Designing a minibinder against a Solirubrobacter ester cyclase

The target was an ester cyclase from Solirubrobacter, possibly a single domain of it: MTNTALVHRYLEAWNTGDLDAFDALIAPDYVNHSPGLPDPQPGPEGLKPIVAAMRRDTPDLRFELLRIVDGGDHVCVHTRVHPFNALQMQIERIHDDQIAEHWRVTQP

The starting design was a helical minibinder of 91 residues: MTRNEELYLDMQELAKSLKAAVKKVTGSEEYAQKAYDKMSEVIEKAKDDMDMADVLLKLVVTVEENVPEEYSADVLAENILDMAELIKKYQ

Computed backbone of the complex, before any changes:
């Protein structure tokens, strides 16, 4: 699977709330460096509750893909976060066709 | 040194790295200098109360707006690890 395809499936899972899709997309040792998070569980089980909570709190939450910058082992993704109209950049470390590490900045 | 002063210096170093990447990727000192001058303006405006996410995103946007699209992806790709390190350091 290409890095581009992985990013598309990852964003689709967020945008549709398909939590089970993360099992294939997220590494078992996944580390999330997003600010403001308590120490989440590693892997997809740490991510799923975050996605569920954010979509519950903002039912029209949607990440619009603007650009994928494929660096091979790392991918930089630019999105617009609706409904807030906020620019976001994510960096994903890719290992064995899964997202293993995640950094995020969102426009204040 | 304060966190704000350290972040200011780290953003200046990122701007220098992005400038070098623009020149490497485009072959153009003109594109590199223009992007750098714009990035320096962003950093100087924020220097007294710097927010890492705000400045980092503005530097990325500055590269995208001042470097032709066919090159700007490669410029940003050259600096992905530097950006990830900054995000980790200042979260």
């Amino acid at each position: 699977m290409t890095n581009t395809a992985l990013v598309h499936r990852y964003l689709e899972a967020w945008n549709t709330g398909d939590l089970d899709a993360f099992d294939a997309l997220i590494a078992p040792d996944y580390v999330n460096h997003s600010p403001g998070l308590p120490d989440p569980q590693p892997g997809p089980e740490g991510l799923k509750p975050i996605v569920a909570a954010m979509r519950r709190d903002t039912p029209d939450l949607r990440f619009e893909l603007l650009r994928i910058v494929d660096g091979g082992d790392h991918v930089c993704v630019h999105t617009r976060v609706h409904p807030f109209n906020a620019l976001q950049m994510q960096i994903e470390r890719i290992h064995d066709d899964q997202i293993a590490e995640h950094w995020r900045v969102t426009q204040p | 040194m304060t966190r704000n002063e350290e972040l200011y210096l780290d953003m200046q170093e990122l701007a220098k790295s992005l400038k070098a990447a623009v020149k490497k990727v485009t072959g153009s000192e003109e594109y590199a200098q223009k992007a750098y001058d714009k990035m320096s303006e962003v950093i100087e405006k924020a220097k007294d109360d710097m927010d890492m996410a705000d400045v980092l995103l503005k530097l990325v946007v500055t590269v995208e707006e001042n470097v032709p699209e066919e090159y700007s992806a490669d410029v940003l790709a050259e600096n992905i690890l530097d950006m990830a390190e900054l995000i980790k350091k200042y979260q």

All structures and binding effects described here are computed estimates, untested by experiment.

The binder lay with its third and fourth helices across the target's strands. Helix 3 touched target Met89 and the stretch from Val105 to Pro108, while helix 4 covered target Val69, His74, Cys76, Ile91 and Trp103. Each trial mutated the binder and was compared with the baseline, the best design up to that point.

Trial 1. Glu69→Tyr/Ile87→Phe changed a loop residue that grazed target Arg67 and a helix 4 residue that rested on target Trp103 and Val105. For predicted binding, the pair was highly detrimental. No reliable pose emerged, so contacts could not explain the loss or assign it to either mutation.

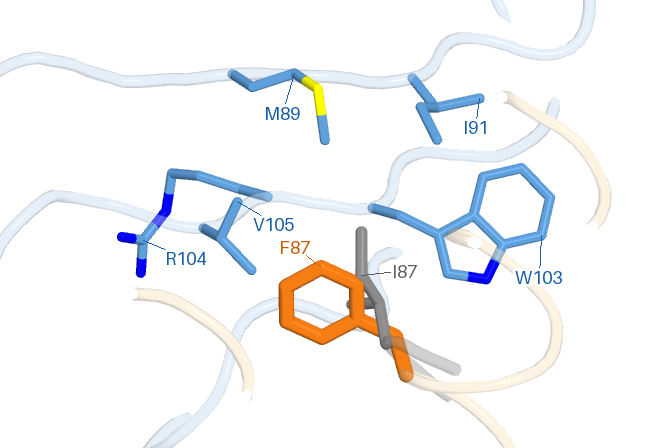
Ile87→Phe, overlaid on the earlier design's pose near target Trp103 and Val105, with the old side chain gray, the new one orange and target residues blue. Throughout, dashed lines are the polar contacts of just the one model drawn; the text follows the consensus of the predictions, so the two can differ.

Trial 2. In helix 3, Val60 touched target Met89; in helix 4, Ala73 hardly reached target Arg67 and Val69. Val60→Phe/Ala73→Asn improved predicted binding and became the baseline. Phe60 spread across target Arg67, Val69, Cys76, His78 and Met89, while Asn73 hydrogen-bonded to target Arg67 and the Ile68 backbone. Better surface coverage and new polar pairing may both have helped.

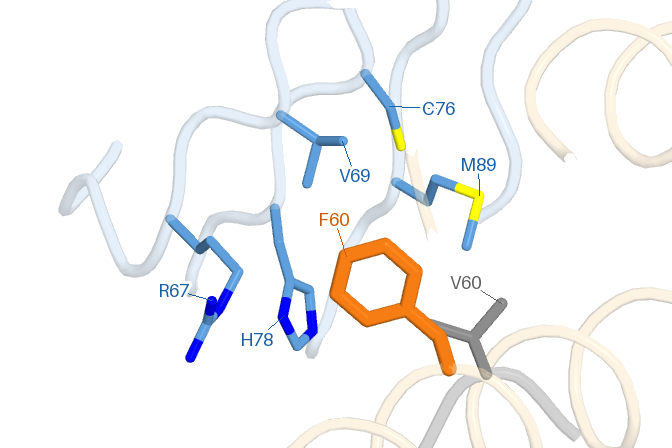
Val60→Phe with target Arg67, Val69, Cys76, His78 and Met89.

Trial 3. Ala53→Trp/Leu57→Gln altered helix 3, where Ala53 met target Val105 and Leu57 met target Leu87, Gln88, Met89 and Gln107. With both introduced, predicted affinity fell sharply. Trp53 reached more of the target, but Gln57 only brushed Met89. Lost hydrophobic packing or crowding by tryptophan could have been responsible.

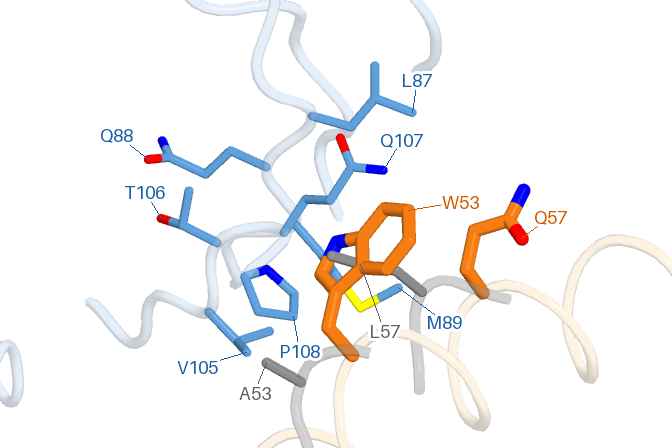
Ala53→Trp/Leu57→Gln beside target Leu87, Met89, Val105 and Gln107.

Trial 4. Asp54→Asn removed a charge from a helix 3 residue lying against target Pro108. The result was predicted to bind more tightly and became the baseline. Asn54 kept that contact, and farther away binder Ala84 regained its hold on target Trp103. A neutral amide may sit more comfortably beside proline, though the local contacts did not explain the gain.

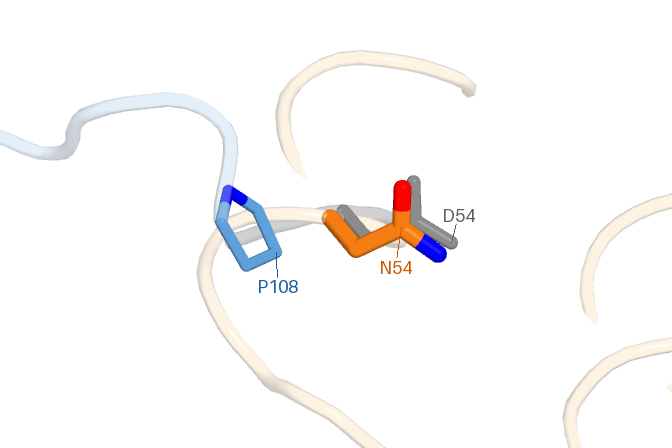
Asp54→Asn beside target Pro108.

Trial 5. Phe60→Ala removed the ring covering target Val69, Cys76, His78 and Met89. This variant was a much weaker binder in the prediction. Ala60 scarcely reached target His78, and binder Met52, Asn54 and Leu57 also lost contacts. In this model, helix 3 seemed to have loosened beyond the mutated site.

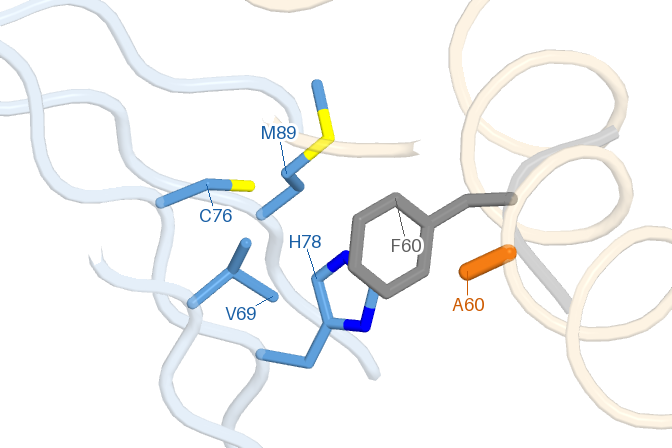
Phe60→Ala with target Val69, Cys76, His78 and Met89.

Trial 6. Glu64→Arg reversed the charge of a helix 3 residue that formed a salt bridge with target Arg67. Predicted association was strongly disfavored relative to the baseline. Arg64 hydrogen-bonded to target His78 but placed its positive charge close to Arg67, probably turning attraction into repulsion.

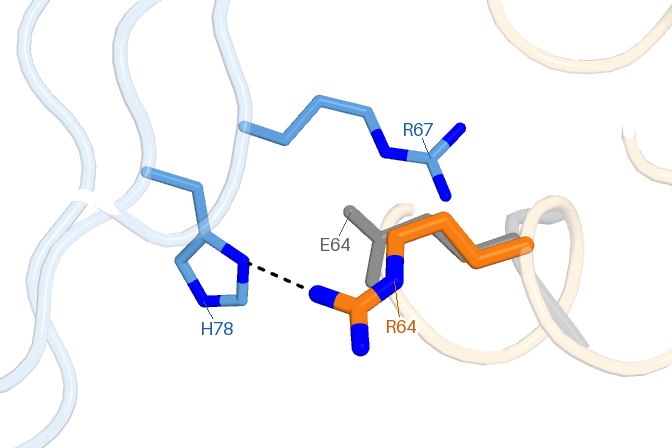
Glu64→Arg with target Arg67 and His78.

Trial 7. Ala84→Leu enlarged a helix 4 residue that touched target Ile91 and Trp103 and made a backbone hydrogen bond to the latter. It was beneficial for predicted binding and joined the baseline. The hydrogen bond disappeared, but Leu84 kept both neighbors, and binder Lys88 shifted from target His33 to Trp103. Leucine probably filled this hydrophobic patch more fully.

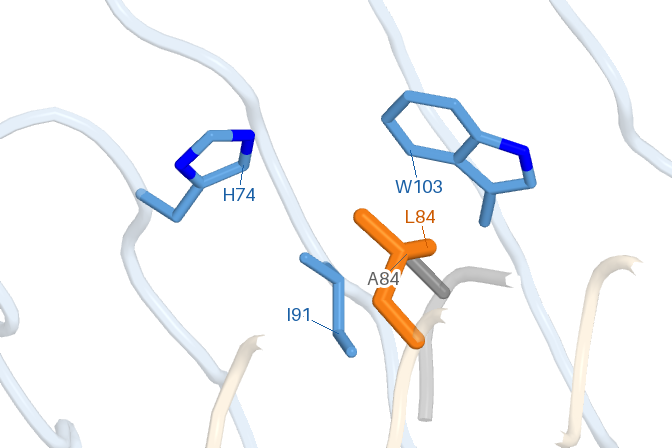
Ala84→Leu with target His74, Ile91 and Trp103.

Trial 8. Leu56 in helix 3 lay on target Met89, and Ile87 on target Ile91, Trp103 and Val105. Leu56→Phe/Ile87→Phe worsened predicted binding. Phe56 kept its partner and Phe87 touched more of the target, yet binder Asp51 and Asn54 left target Pro108. The rings may have displaced the helices; more contacts need not mean a better fit.

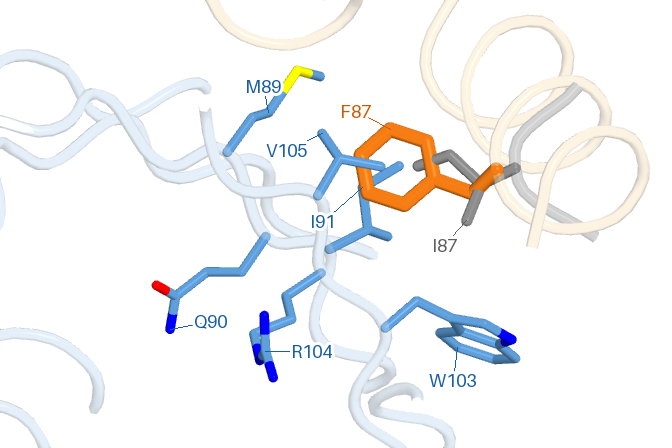
Ile87→Phe among target Met89, Ile91, Trp103 and Val105.

Trial 9. Ala53→Tyr/Asn54→Thr replaced an alanine that now only skimmed the target and an asparagine that touched target Pro108 and hydrogen-bonded to Gln107. Modeled affinity dropped steeply. Tyr53 met target Val105, but Thr54 lost the hydrogen bond and nearly left Pro108. Distant binder Asn73 lost its hydrogen bonds too, suggesting a shifted pose.

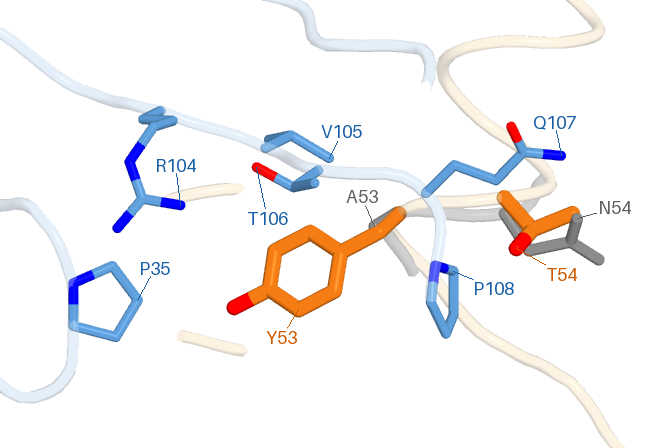
Ala53→Tyr/Asn54→Thr near target Val105, Gln107 and Pro108.

Trial 10. Phe60→Ala was tried again, now alongside Leu84, removing the ring from target Arg67, Val69, Cys76, His78 and Met89. The variant was predicted to bind about as tightly as the baseline, which was retained. Ala60 only grazed target His78 and Met89, but the other contacts survived. Leu84 may have steadied the pose, although the disagreement with trial 5 left the ring's importance uncertain.

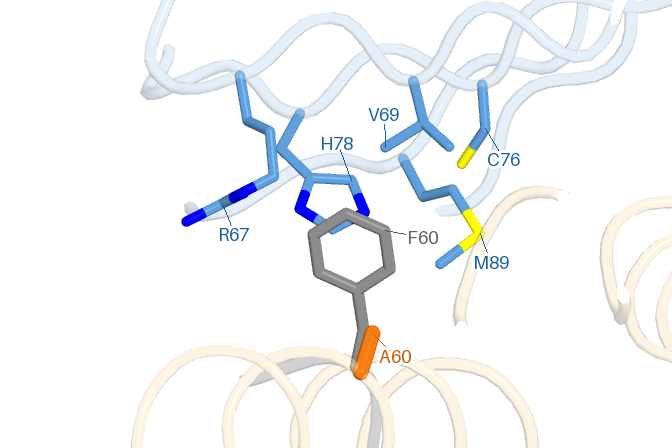
Phe60→Ala with target Arg67, Val69, Cys76, His78 and Met89.

Trial 11. Lys88→Phe/Gln91→Trp changed the binder's end, where Lys88 rested on target Trp103, and Gln91 touched target Pro35 and hydrogen-bonded to the Arg104 backbone. This made a far weaker predicted binder. Phe88 hardly met Trp103, and Trp91 lay along the target's His33–Pro35 loop without the hydrogen bond. Flexible polar side chains apparently suited this edge better.

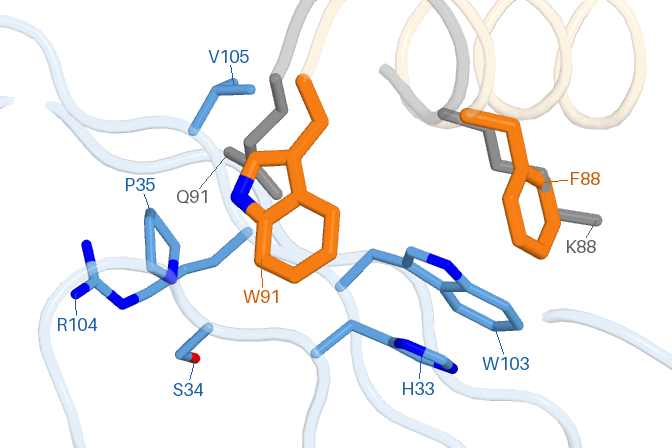
Lys88→Phe/Gln91→Trp near target His33, Pro35, Trp103 and Arg104.

Trial 12. Ile87→Val shortened the side chain touching target Ile91, Trp103 and Val105. Predicted association was on par with the baseline, and the mutation was not kept. Val87 lost target Ile91 but held the other partners, which evidently sufficed.

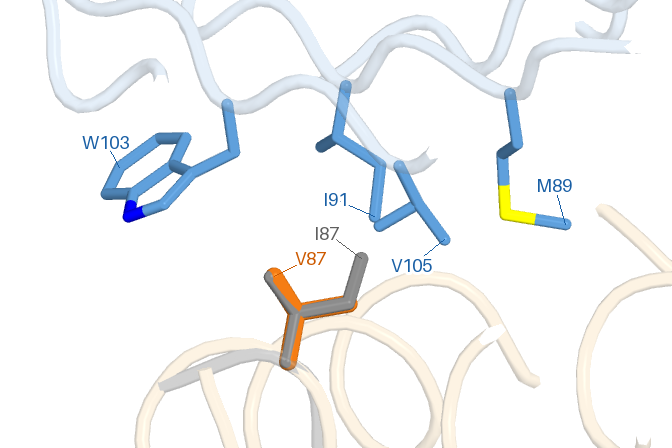
Ile87→Val with target Ile91, Trp103 and Val105.

Trial 13. Ile80→Met changed a helix 4 residue seated on target His74, Cys76 and Ile91. It was neutral for predicted binding, so Ile80 stayed. Methionine also reached target Val69 and Val75, while binder Met83 lost target Met89, perhaps offsetting any gain.

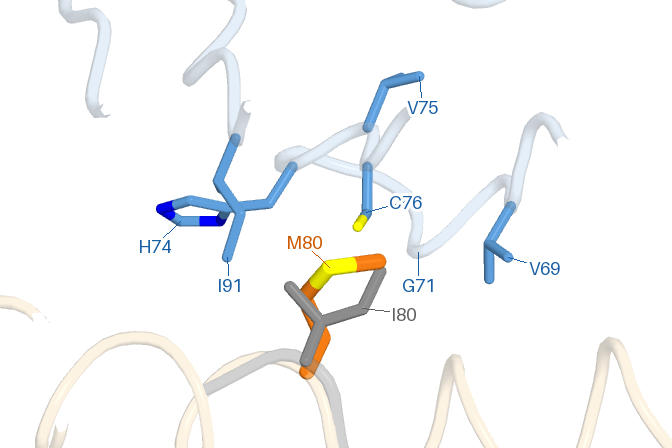
Ile80→Met with target Val69, His74, Val75, Cys76 and Ile91.

Trial 14. Leu56→Met/Ile80→Lys altered the contact with target Met89 and the seat on target His74, Cys76 and Ile91. The pair greatly worsened predicted binding. Met56 added target His78, while Lys80 left its seat for a salt bridge with target Asp73 and a hydrogen bond to the Gly71 backbone. Uncovering that largely nonpolar patch was a plausible cause, though not an isolated one.

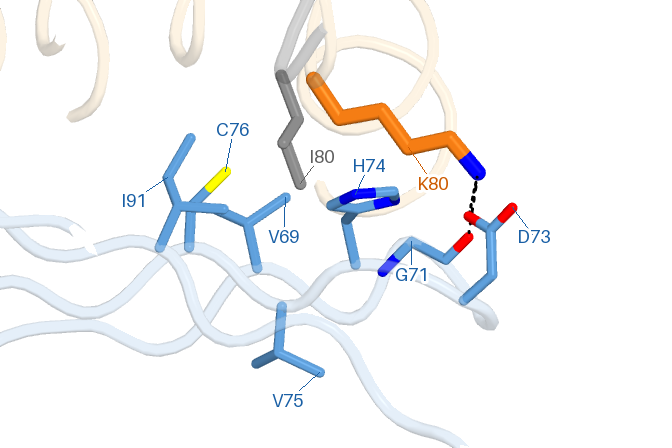
Ile80→Lys near target Gly71, Asp73, His74, Cys76 and Ile91.

Trial 15. Gln91→Tyr replaced the terminal residue that touched target Pro35 and hydrogen-bonded to the Arg104 backbone. Computed affinity fell. Tyr91 made only glancing contact with Pro35 and, like tryptophan earlier, lacked the hydrogen bond, suggesting that the glutamine amide was useful here.

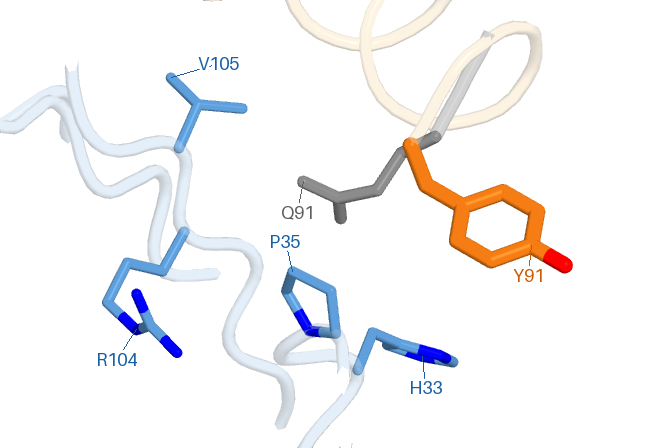
Gln91→Tyr with target His33, Pro35 and Arg104.

Trial 16. Asp51→Glu lengthened a loop residue beside target Pro108. The variant was predicted to bind about as tightly as the baseline and was not adopted. Glu51 kept the same charge and contact, so the target probably saw little difference.

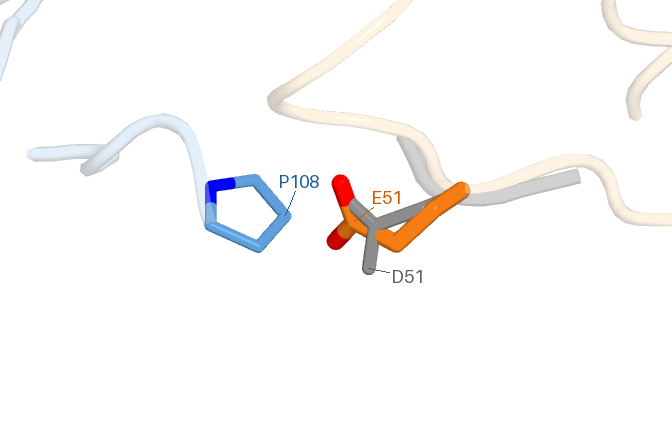
Asp51→Glu beside target Pro108.

Trial 17. Val61→His/Ile87→Val changed a helix 3 residue that just brushed target His78 and again shortened the one on target Ile91, Trp103 and Val105. This was an about equally effective binder in the prediction, and the baseline stood. His61 found no lasting partner and Val87 behaved as before, suggesting that position 61 contributed little.

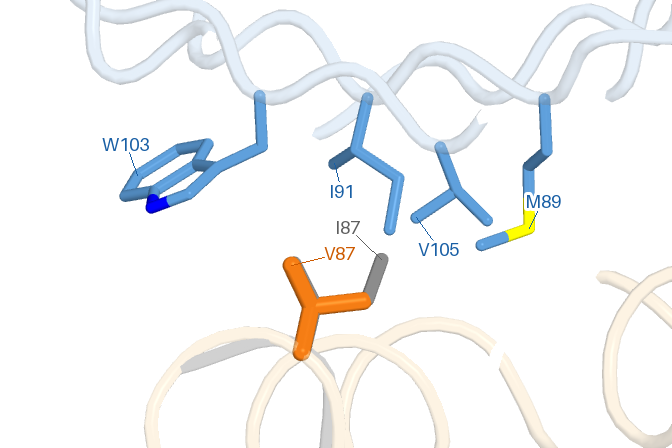
Ile87→Val with target Met89, Ile91, Trp103 and Val105.

The best design came from trial 7 and carried Asp54→Asn/Val60→Phe/Ala73→Asn/Ala84→Leu. It had a confidently modeled interface and was predicted to bind far better than the start.

Its sequence was: MTRNEELYLDMQELAKSLKAAVKKVTGSEEYAQKAYDKMSEVIEKAKDDMDMANVLLKLFVTVEENVPEEYSNDVLAENILDMLELIKKYQ

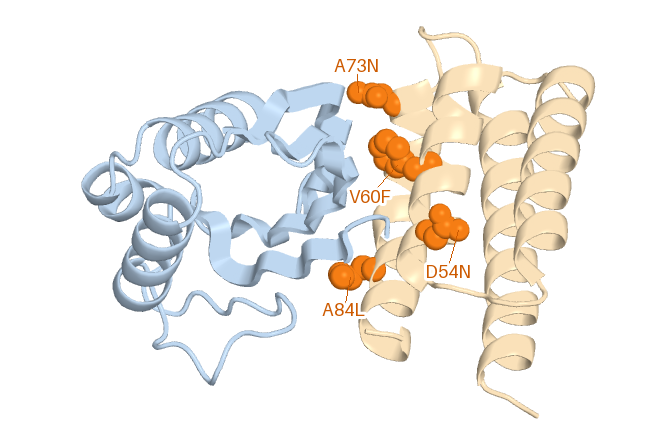
The final complex, with the target pale blue, the binder pale orange and side chains differing from the start as orange spheres.

The predictions favored aliphatic side chains over the target's strands: Leu57 on target Met89, isoleucine or methionine at binder position 80 on target His74, Cys76 and Ile91, and Leu84 with isoleucine or valine at position 87 around target Trp103. Phe60 covered a broad patch, although it was not always needed.

Around this core they favored polar partners: Glu64 and Asn73 for target Arg67, Asn54 near target Gln107 and Pro108, and Gln91 for the target's Arg104 backbone. They disfavored a positive charge at binder position 64 and an aromatic ring at 91. Variants with rings at 53, 56, 87 or 88, glutamine at 57, threonine at 54 or lysine at 80 also fared poorly, but these were only tried in pairs, so those warnings are less certain.